# Nanobody substitutions at a helical site on a tetratricopeptide repeat protein

A helical surface crowded with arginines poses a mixed chemical problem. Each arginine offers a positive charge at the end of a flexible, partly nonpolar stem, and here these side chains lie among leucines, glutamines and acidic residues. The surface belongs to a tetratricopeptide repeat-containing protein from Micromonospora haikouensis, and the binder is a 123-residue nanobody.

Target sequence: MYLNRTLRLVPTTKVRDRATYVIRRASAQAQLGEADHAASLLAEAIPLIREAPSERNLRRVVRARQRLPFTKIDPRARALDAQLATLGA

Starting nanobody: QVQLVESGGGLVQAGGSLRLSCAASGSISSDDSMGWYRQAPGKERELVAAIYLSLLTIYADSVKGRFTISRDNAKNTVYLQMNSLKPEDTAVYYCNFINSRGSGGDTAESYYWGKGTPVTVSS

Here is the predicted structure of the unmutated complex.
Amino acid sequence: MYLNRTLRLVPTTKVRDRATYVIRRASAQAQLGEADHAASLLAEAIPLIREAPSERNLRRVVRARQRLPFTKIDPRARALDAQLATLGA
Amino acid sequence: QVQLVESGGGLVQAGGSLRLSCAASGSISSDDSMGWYRQAPGKERELVAAIYLSLLTIYADSVKGRFTISRDNAKNTVYLQMNSLKPEDTAVYYCNFINSRGSGGDTAESYYWGKGTPVTVSS
């Protein structure tokens, strides 16, 4: 008997799969030369990784970041790297 | 190709310390990622600590404040300083190297593992 049901949180596996999808899109955009779009997608993936931690997705976002053509001093790289650092302890 | 040589494991009393080393050789970049995993009998291999892109350091919650990962880029060596050891830290510790520039994404060819160094913490 379920008279009162709270809304269920989105399952962790769905959030983890969403993060995987977004990261893979970012990599594809980077390969097409769409660097700003790729960076935006990686920024969207970071909160998903934080919500559903996955060592594999952490490795994926790191590798996708490496494919971006920005130098470390580029403001876009600095902004993204600051966000990535929030995934650490 | 990458080769990993681990050292520093052994038997230690609870409350003691050990320092693990993992020297990497081969096609290595300072931006490549290195880390430590462990596997206790009957358990899955789990991440202990990693340094990604010389930028991001991750620790498992169970080791935060007790373990410190560091990297010497001149020697291509990653270290795990383990302090305040507990019996539940008993495991085989594996060095891991992640080739961030490998093609094909998340394949086995993108990951290299050491042979493991056993650590036993007695009470």
């Amino acid at each position: 008997m379920y008279l009162n049901r709270t809304l269920r949180l989105v399952p962790t596996t769905k959030v983890r799969d969403r993060a995987t999808y977004v990261i893979r899109r970012a990599s594809a955009q980077a390969q097409l030369g769409e660097a700003d779009h790729a960076a935006s997608l990686l920024a969207e993936a970071i909160p998903l990784i934080r919500e559903a931690p996955s060592e594999r997705n952490l490795r994926r976002v790191v590798r996708a970041r490496q494919r971006l053509p920005f130098t470390k001093i580029d403001p876009r790289a600095r902004a993204l790297d600051a966000q990535l650092a929030t995934l650490g302890a | 190709q990458v080769q990993l040589v681990e050292s520093g494991g052994g038997l230690v009393q609870a409350g003691g310390s050990l320092r693990l080393s993992c020297a990497a050789s081969g096609s290595i970049s300072s931006d490549d990622s290195m880390g430590w995993y462990r596997q206790a009998p009957g358990k899955e291999r789990e991440l202990v600590a990693a340094i990604y892109l010389s930028l991001l350091t991750i620790y498992a919650d169970s080791v935060k404040g007790r373990f410190t990962i560091s990297r010497d880029n001149a020697k291509n060596t990653v270290y795990l300083q383990m302090n305040s050891l507990k019996p539940e830290d008993t495991a085989v510790y594996y060095c891991n190297f992640i080739n961030s520039r490998g093609s094909g994404g998340d394949t086995a060819e993108s990951y290299y593992w050491g042979k493991g160094t056993p650590v036993t913490v007695s009470s």

All structures and binding outcomes here are computed predictions, with no measurements behind them. Residues are numbered sequentially along each chain, without an antibody numbering scheme. Each candidate is compared with its parent, the best design up to that point, and CDR1 to CDR3 denote the nanobody's binding loops.

## D31N and Y59P

Together, D31N and Y59P make predicted binding weaker. In the parent, Asp31 of CDR1 forms a salt bridge with target Lys72, while Tyr59 of CDR2 has no persistent contact. The candidate cannot be placed reliably on the target. Either the lost charge or proline's restriction of the backbone could be responsible, and the starting design remains the parent.

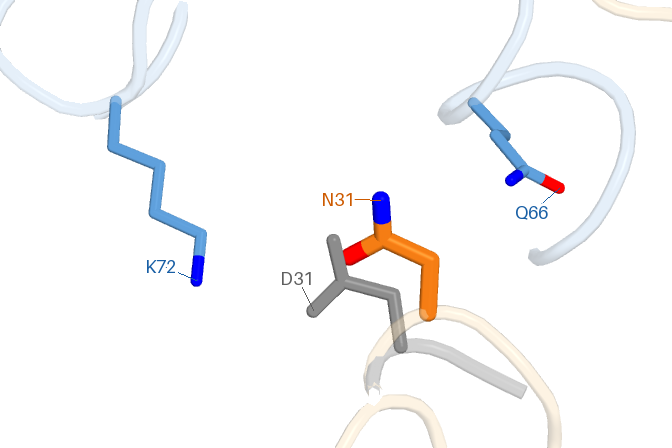
D31N is overlaid on the parent's pose near target Gln66 and Lys72, with the old side chain gray, the new one orange and target residues blue. Each close-up shows one of several predicted models, with close polar atoms joined by dashes; the text follows the consensus of the predictions, so the two can differ.

## L53I and Y111T

L53I and Y111T, when placed in the parent, shift modelled binding unfavorably. Leu53 of CDR2 originally rests against target Val62, and Tyr111 of CDR3 lies against target Arg59 and hydrogen-bonds to it. Both replacements branch close to the backbone, which may alter the fit, but no dependable pose is available to show this.

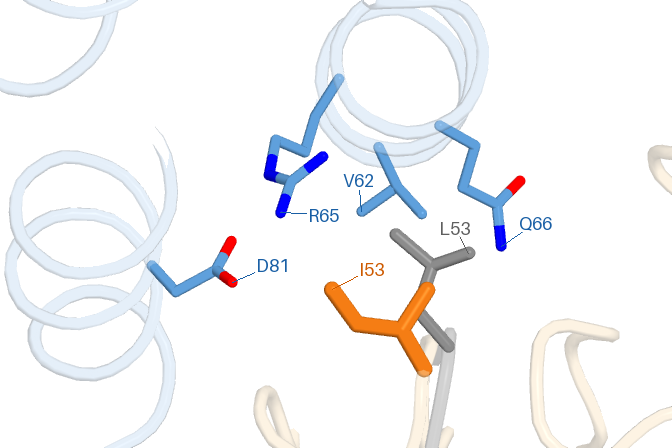
L53I is shown with target Val62, Arg65, Gln66 and Asp81.

## I98V

In terms of predicted binding, I98V is an improvement over the parent. This CDR3 residue loses one carbon yet keeps its contact with target Arg59. Binder Ser33 now also meets Arg59, while binder Asp31 forms a salt bridge with target Arg63 and binder Thr107 packs against it. The smaller side chain may let the surrounding loops settle closer. Val98 is carried forward.

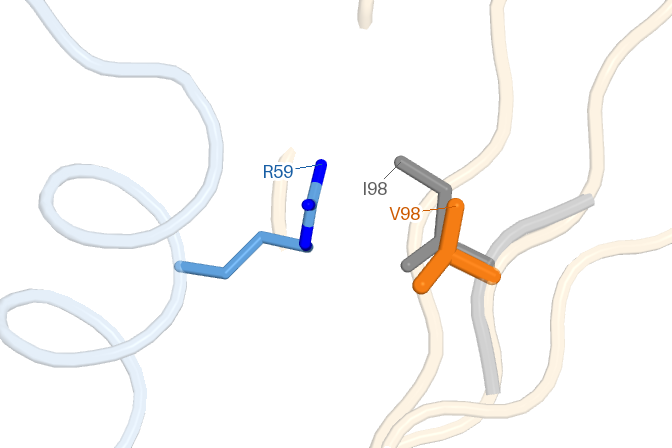
I98V is shown beside target Arg59, with the parent overlaid on the candidate's pose.

## T57I and Y111M

The pair T57I and Y111M makes computed binding much weaker. Thr57 of CDR2 only grazes target Gly88 in the parent, whereas binder Tyr111 offers packing and a hydrogen bond to target Arg59. Each substitution trades a hydroxyl-bearing side chain for a nonpolar one. The candidate's placement is uncertain, so the loss cannot be traced to either.

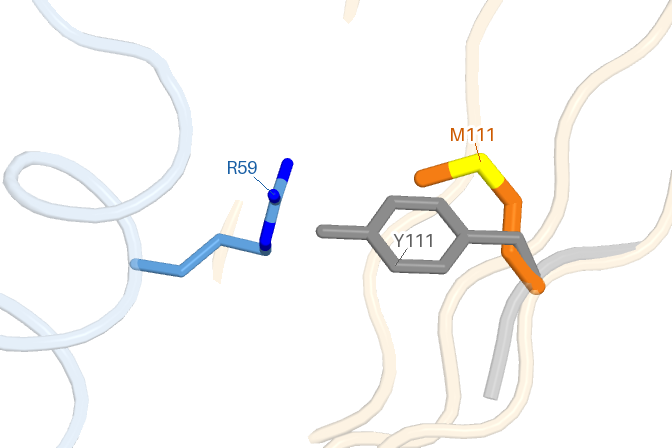
Y111M is overlaid on the parent's pose beside target Arg59.

## I58R and T107D

Introducing I58R and T107D into the parent shifts predicted binding favorably. In CDR2, Arg58 keeps the isoleucine's contact with target Leu58, reaches target Leu87 and forms a salt bridge with target Glu55. In CDR3, Asp107 retains a backbone hydrogen bond to target Arg56 and replaces packing against target Arg63 with salt bridges to Arg63 and Arg67.

Both new charges complement their surroundings, which plausibly outweighs the separation of binder Tyr37 from target Glu55 and the lost bridge from binder Asp31 to target Arg63. Both substitutions are kept.

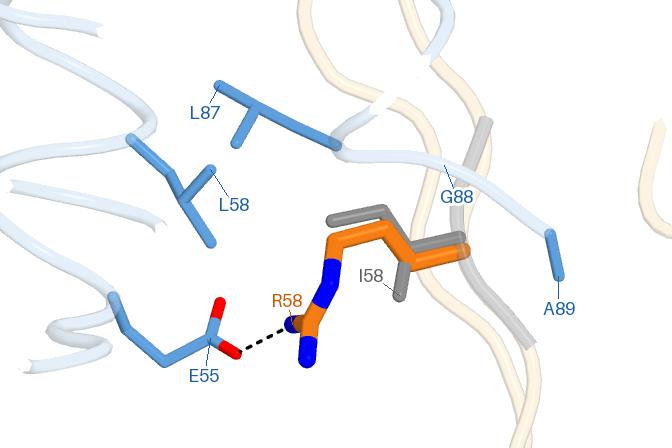
I58R is shown with target Glu55, Leu58, Leu87, Gly88 and Ala89.

## N99K

For modelled binding, N99K is neither a gain nor a loss. Neither asparagine nor lysine at this CDR3 position engages the target consistently. Target Arg63 loses its packing with binder Asp31 and its salt bridge with binder Glu109, at no evident cost. The parent keeps Asn99.

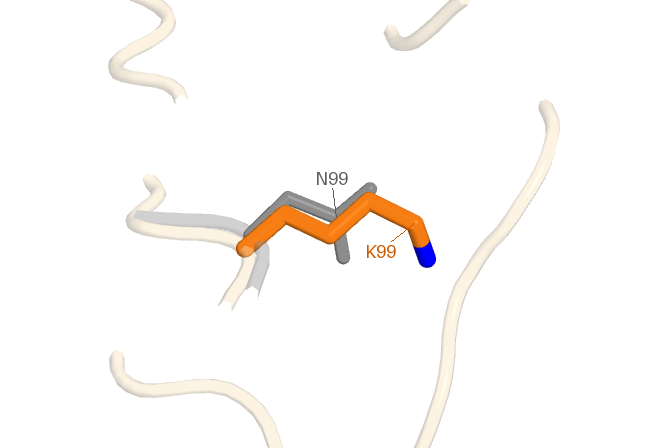
N99K is shown with no target residue near enough to draw.

## R58I and D106E

R58I with D106E makes predicted binding much weaker. In the parent, binder Arg58 engages target Glu55, Leu58 and Leu87, and Asp106 of CDR3 pairs with target Arg24 and Arg60. Isoleucine gives up charge and reach, while glutamate holds its charge one carbon farther out. Either could disturb the fit, but the candidate has no trustworthy pose to examine.

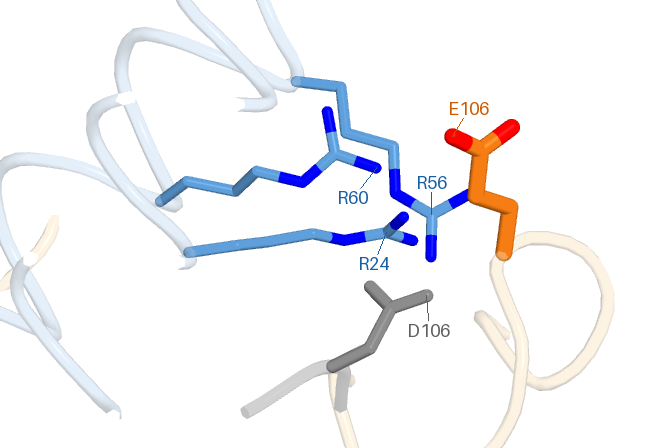
D106E is overlaid on the parent's pose with target Arg24, Arg56 and Arg60.

## S33N and G105P

Placed in the parent, S33N and G105P cause a large unfavorable shift in computed binding. Ser33 of CDR1 only brushes target Arg59, as Gly105 of CDR3 does target Ser27 and Gln31. Such light contacts do not explain the loss, and the candidate's pose is unresolved. Proline may exclude a loop shape that glycine allows, although the larger asparagine could also contribute.

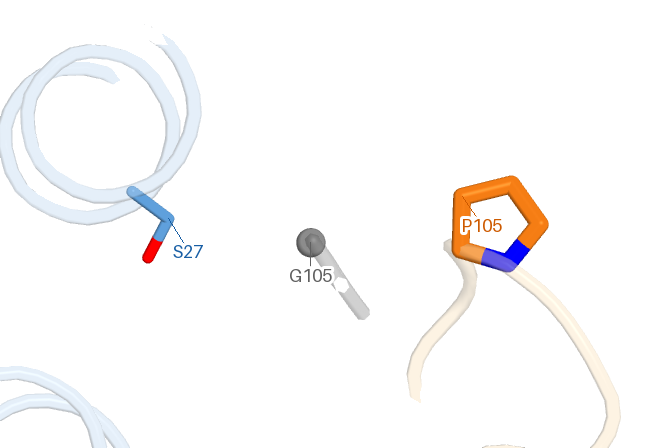
G105P is overlaid on the parent's pose near target Ser27.

## D106E and E109F

In predicted binding, D106E with E109F is a step backward. Within CDR3, Glu106 keeps the salt bridge to target Arg24, loses that to Arg60 and adds a backbone hydrogen bond to Arg63. Binder Phe109 lies against target Arg59, Arg60 and Arg63, whereas the glutamate pairs with Arg56, Arg59 and Arg63. Aromatic packing may be a poor exchange for charge pairing here, though the two substitutions are not separated.

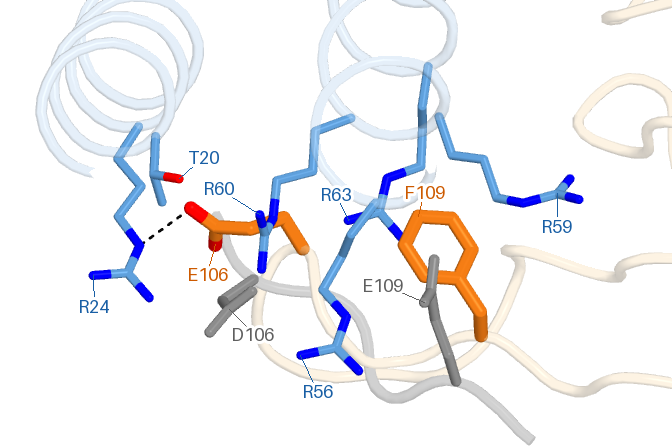
E109F and D106E are shown with target Thr20, Arg24, Arg56, Arg59, Arg60 and Arg63.

## Y52F and L53Y

Y52F and L53Y, both in CDR2, make modelled binding much weaker. Phe52 preserves the ring's contacts with target Leu58, Arg59 and Val62 but lacks the hydroxyl that bonds to target Glu55. Binder Leu53 touches target Val62, Arg63 and Gln66, of which tyrosine retains only Gln66. Binder Arg58, Asp107 and Glu109 also lose salt bridges, suggesting that the missing hydroxyl, the added bulk or both unsettle the wider interface.

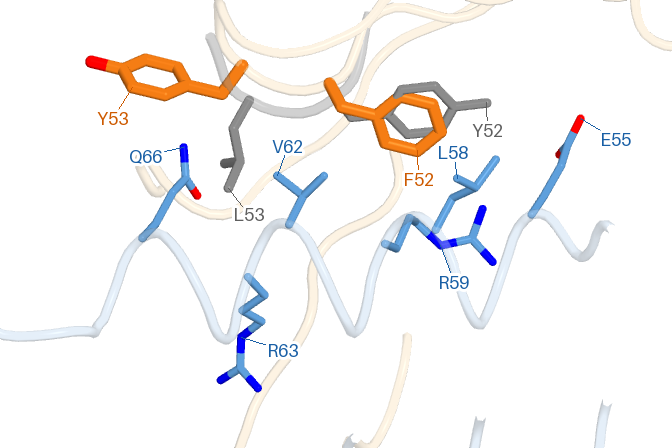
Y52F and L53Y are shown with target Glu55, Leu58, Arg59, Val62, Arg63 and Gln66.

## Y59H and G105F

Adding Y59H and G105F to the parent leaves predicted binding where it is. His59 of CDR2 gives up the tyrosine's contact with target Ala89. In CDR3, Phe105 replaces a scarcely engaged glycine and spreads over target Thr20, Ile23, Arg24 and Arg60. Binder Asp31 meanwhile loses contacts with target Arg63 and Arg67, so gains and losses may cancel. Neither substitution is kept.

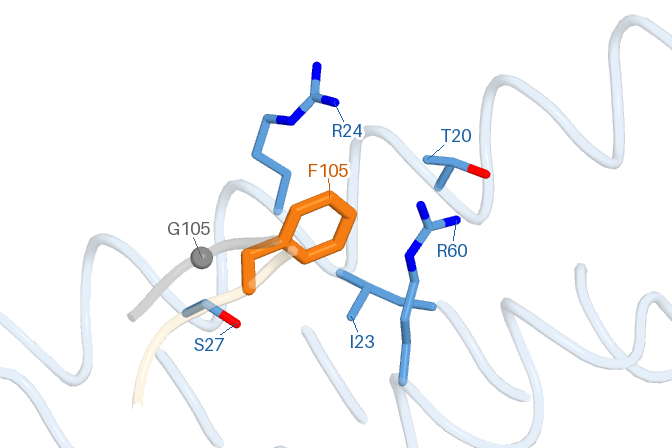
G105F is shown with target Thr20, Ile23, Arg24, Ser27 and Arg60.

## L53S and L55M

In computed binding, L53S with L55M is level with the parent. In CDR2, Ser53 only skims target Val62 and Gln66, where leucine packs, and Met55 meets target Asp81 in place of Val62, Arg65 and Gln66. The salt bridge between binder Arg58 and target Glu55 also disappears. Neither that bridge nor the bulk of binder Leu53 therefore seems essential. The parent is unchanged.

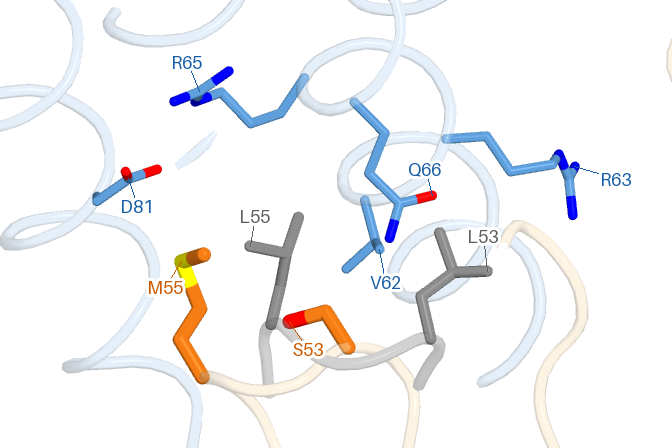
L53S and L55M are shown with target Val62, Arg63, Arg65, Gln66 and Asp81.

## R58Y and E109Q

R58Y combined with E109Q makes predicted binding much weaker. Binder Tyr58 still meets target Leu58 but loses the arginine's contacts with Glu55 and Leu87. Binder Gln109, similar to glutamate in shape but neutral, no longer holds target Arg56, Arg59 or Arg63. The whole nanobody shifts, consistent with one or both charged residues helping to position it.

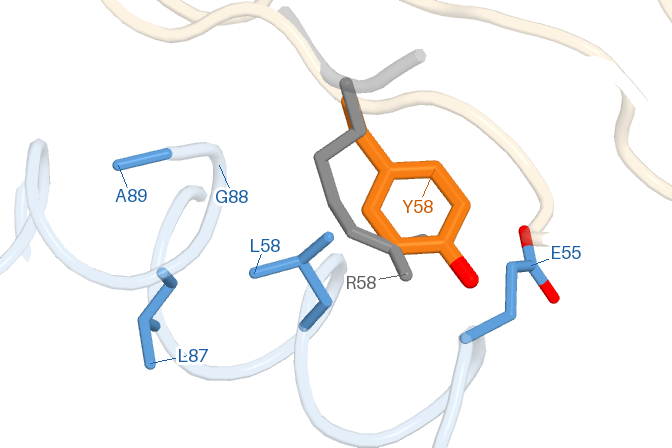
R58Y is shown with target Glu55, Leu58, Leu87, Gly88 and Ala89.

## S33T and L53G

S33T and L53G, when placed in the parent, produce a large favorable shift in modelled binding. With its extra methyl group, Thr33 of CDR1 packs against target Arg59, which serine hardly reaches. Gly53 of CDR2 surrenders the leucine's packing against target Val62, Arg63 and Gln66.

Target Gln66, however, gains backbone hydrogen bonds with binder Ser30 and Ser54, plus contact with binder Asp31. Removing the leucine side chain may let both loops close around this glutamine, though the threonine's share is unknown. Both substitutions are carried forward.

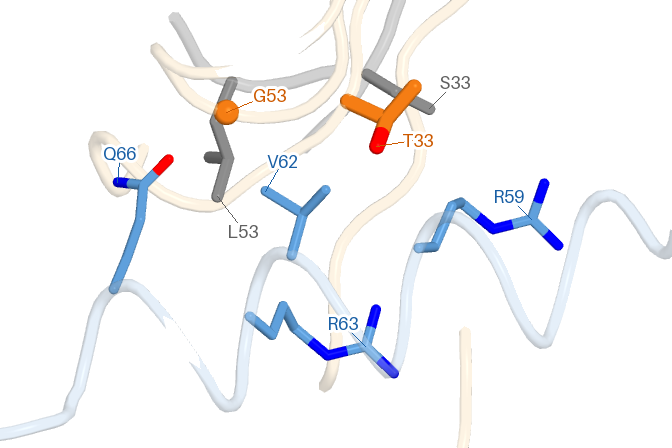
L53G and S33T are shown with target Arg59, Val62, Arg63 and Gln66.

## S30W and G53D

For predicted binding, S30W with G53D is a large step backward. Trp30 of CDR1 and Asp53 of CDR2 both contact target Gln66, the aspartate adding a hydrogen bond. However, the backbone bonds from binder positions 30 and 54 to Gln66 vanish, as does the salt bridge from binder Asp31 to target Arg67. The added side chains appear to displace a better arrangement.

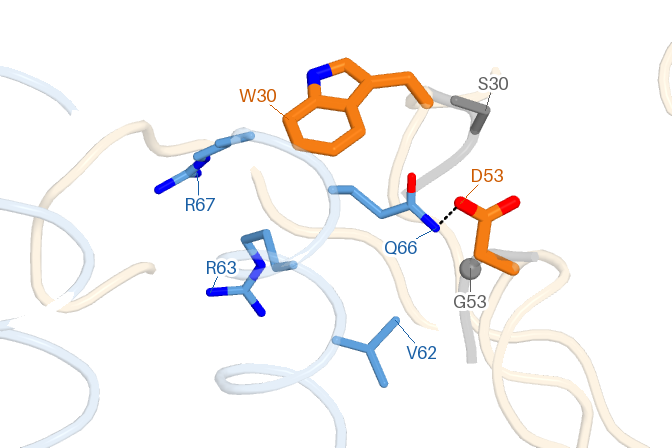
G53D and S30W are shown with target Val62, Arg63, Gln66 and Arg67.

## G104S

G104S makes no appreciable difference to computed binding. Gly104 of CDR3 lightly touches target Gln31 and Arg67, and serine keeps only the marginal contact with Gln31. Binder Arg58 again loses its salt bridge to target Glu55 without an apparent penalty. The small polar side chain seems tolerated but is not adopted.

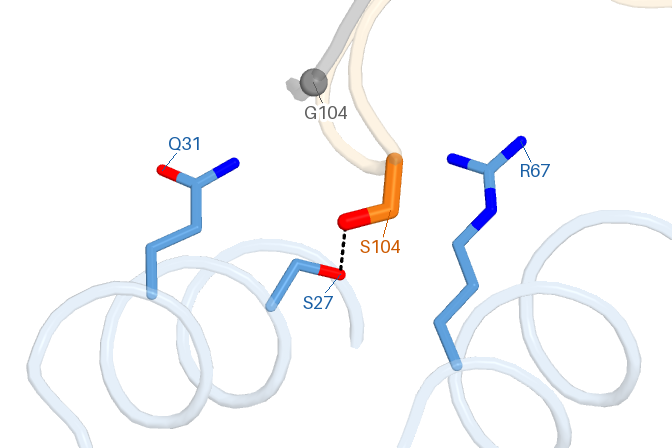
G104S is shown with target Ser27, Gln31 and Arg67, with the parent overlaid on the candidate's pose.

## Y52S

Placing Y52S in the parent shifts predicted binding sharply for the worse. Tyr52 of CDR2 lies across target Glu55, Leu58, Arg59 and Val62 and hydrogen-bonds to Glu55. Serine retains a hydroxyl but has neither the ring nor the reach, and no reliable pose emerges. Because this substitution is made alone, it points directly to the tyrosine as an anchor.

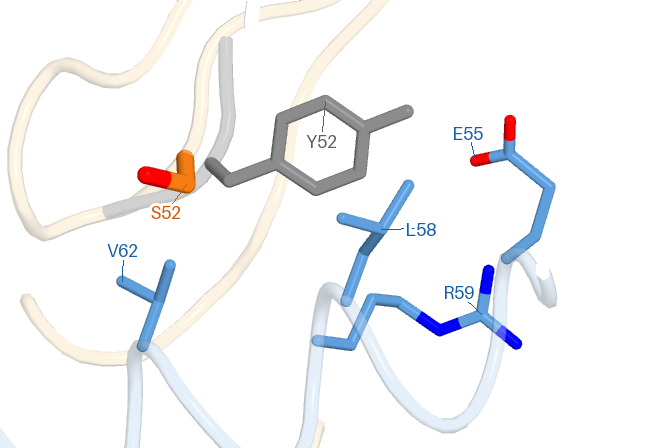
Y52S is overlaid on the parent's pose with target Glu55, Leu58, Arg59 and Val62.

## D107V and Y111E

In modelled binding, D107V with Y111E improves on the parent. In CDR3, Val107 packs against target Arg63, replacing an aspartate that in this parent pairs with target Arg24 and Arg60 and makes a backbone hydrogen bond to Arg56. Binder Glu111 loses the tyrosine's hold on target Arg59 and finds no stable partner.

Elsewhere, target Arg63 exchanges contacts with binder Ser100 and Glu109 for a salt bridge with Asp31 and a backbone hydrogen bond with Gly102. Binder Asp31 also hydrogen-bonds to target Gln66. The direct contacts do not explain the gain, which may come from this rearrangement. Both substitutions are kept.

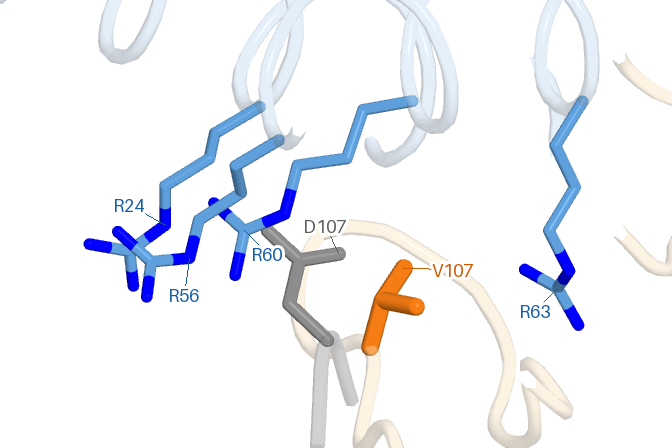
D107V is shown with target Arg24, Arg56, Arg60 and Arg63.

## G53N and D106R

G53N together with D106R makes predicted binding much weaker. Asn53 of CDR2 packs against target Gln66, which loses its hydrogen bonds with binder Ser30, Asp31 and Ser54. Arg106 of CDR3 forfeits the aspartate's salt bridge to target Arg24 and makes no lasting contact. Crowding at the first position and charge repulsion at the second are both plausible, and the parent stands.

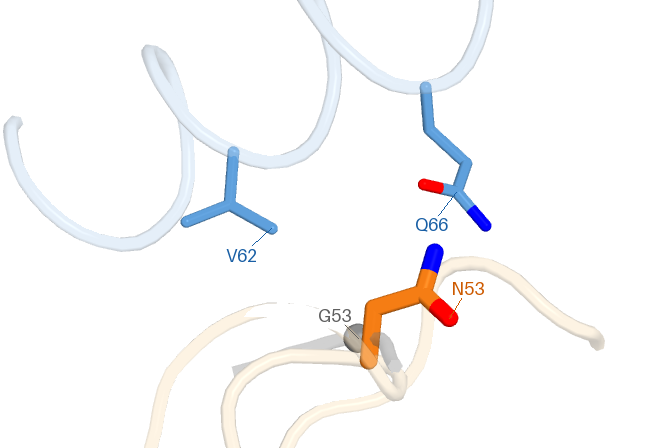
G53N is shown with target Val62 and Gln66.

## The design with S33T, L53G, I58R, I98V, T107V and Y111E

The best design overall combines these six substitutions. Its interface is modelled with confidence, and its predicted binding is far better than that of the starting nanobody.

Final sequence: QVQLVESGGGLVQAGGSLRLSCAASGSISSDDTMGWYRQAPGKERELVAAIYGSLLTRYADSVKGRFTISRDNAKNTVYLQMNSLKPEDTAVYYCNFVNSRGSGGDVAESEYWGKGTPVTVSS

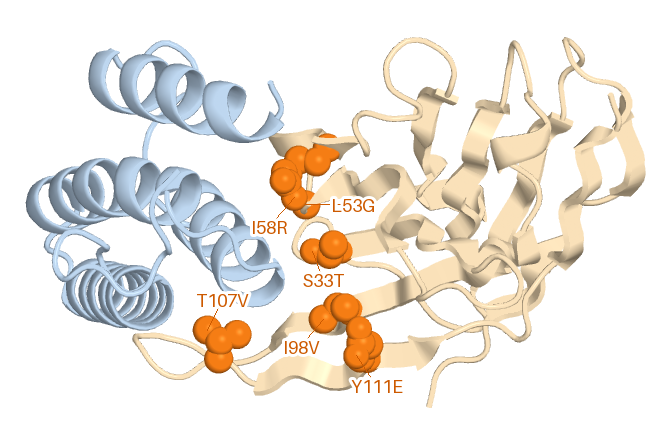
The final complex is shown with the target pale blue, the binder pale orange and side chains that differ from the start as orange spheres.

## What the target wants from a binder

The predictions favor a tyrosine at binder position 52, covering target Leu58, Arg59 and Val62 while bonding to Glu55. Binder Leu55 and Leu56 extend this nonpolar contact. Arginine suits binder position 58, perhaps for its reach to target Leu58 and Leu87, since its salt bridge appears dispensable. Small branched residues, binder Val98 and Thr33, fit against target Arg59. Glycine at binder position 53 appears to leave room for hydrogen bonds around target Gln66.

Acidic side chains are favored where they meet particular arginines: binder Asp31 with target Arg63 and Arg67, binder Asp106 with target Arg24, and binder Glu109 with target Arg59. Charge pairing is not needed everywhere, as valine serves at binder position 107 when accompanied by Glu111.

The clearest change to avoid is shrinking binder Tyr52 to serine. On the less direct evidence of paired substitutions, the predictions also disfavor replacing binder Arg58 with isoleucine or tyrosine, neutralizing Asp31 or Glu109, lengthening Asp106 or reversing its charge, and refilling the space left by Gly53.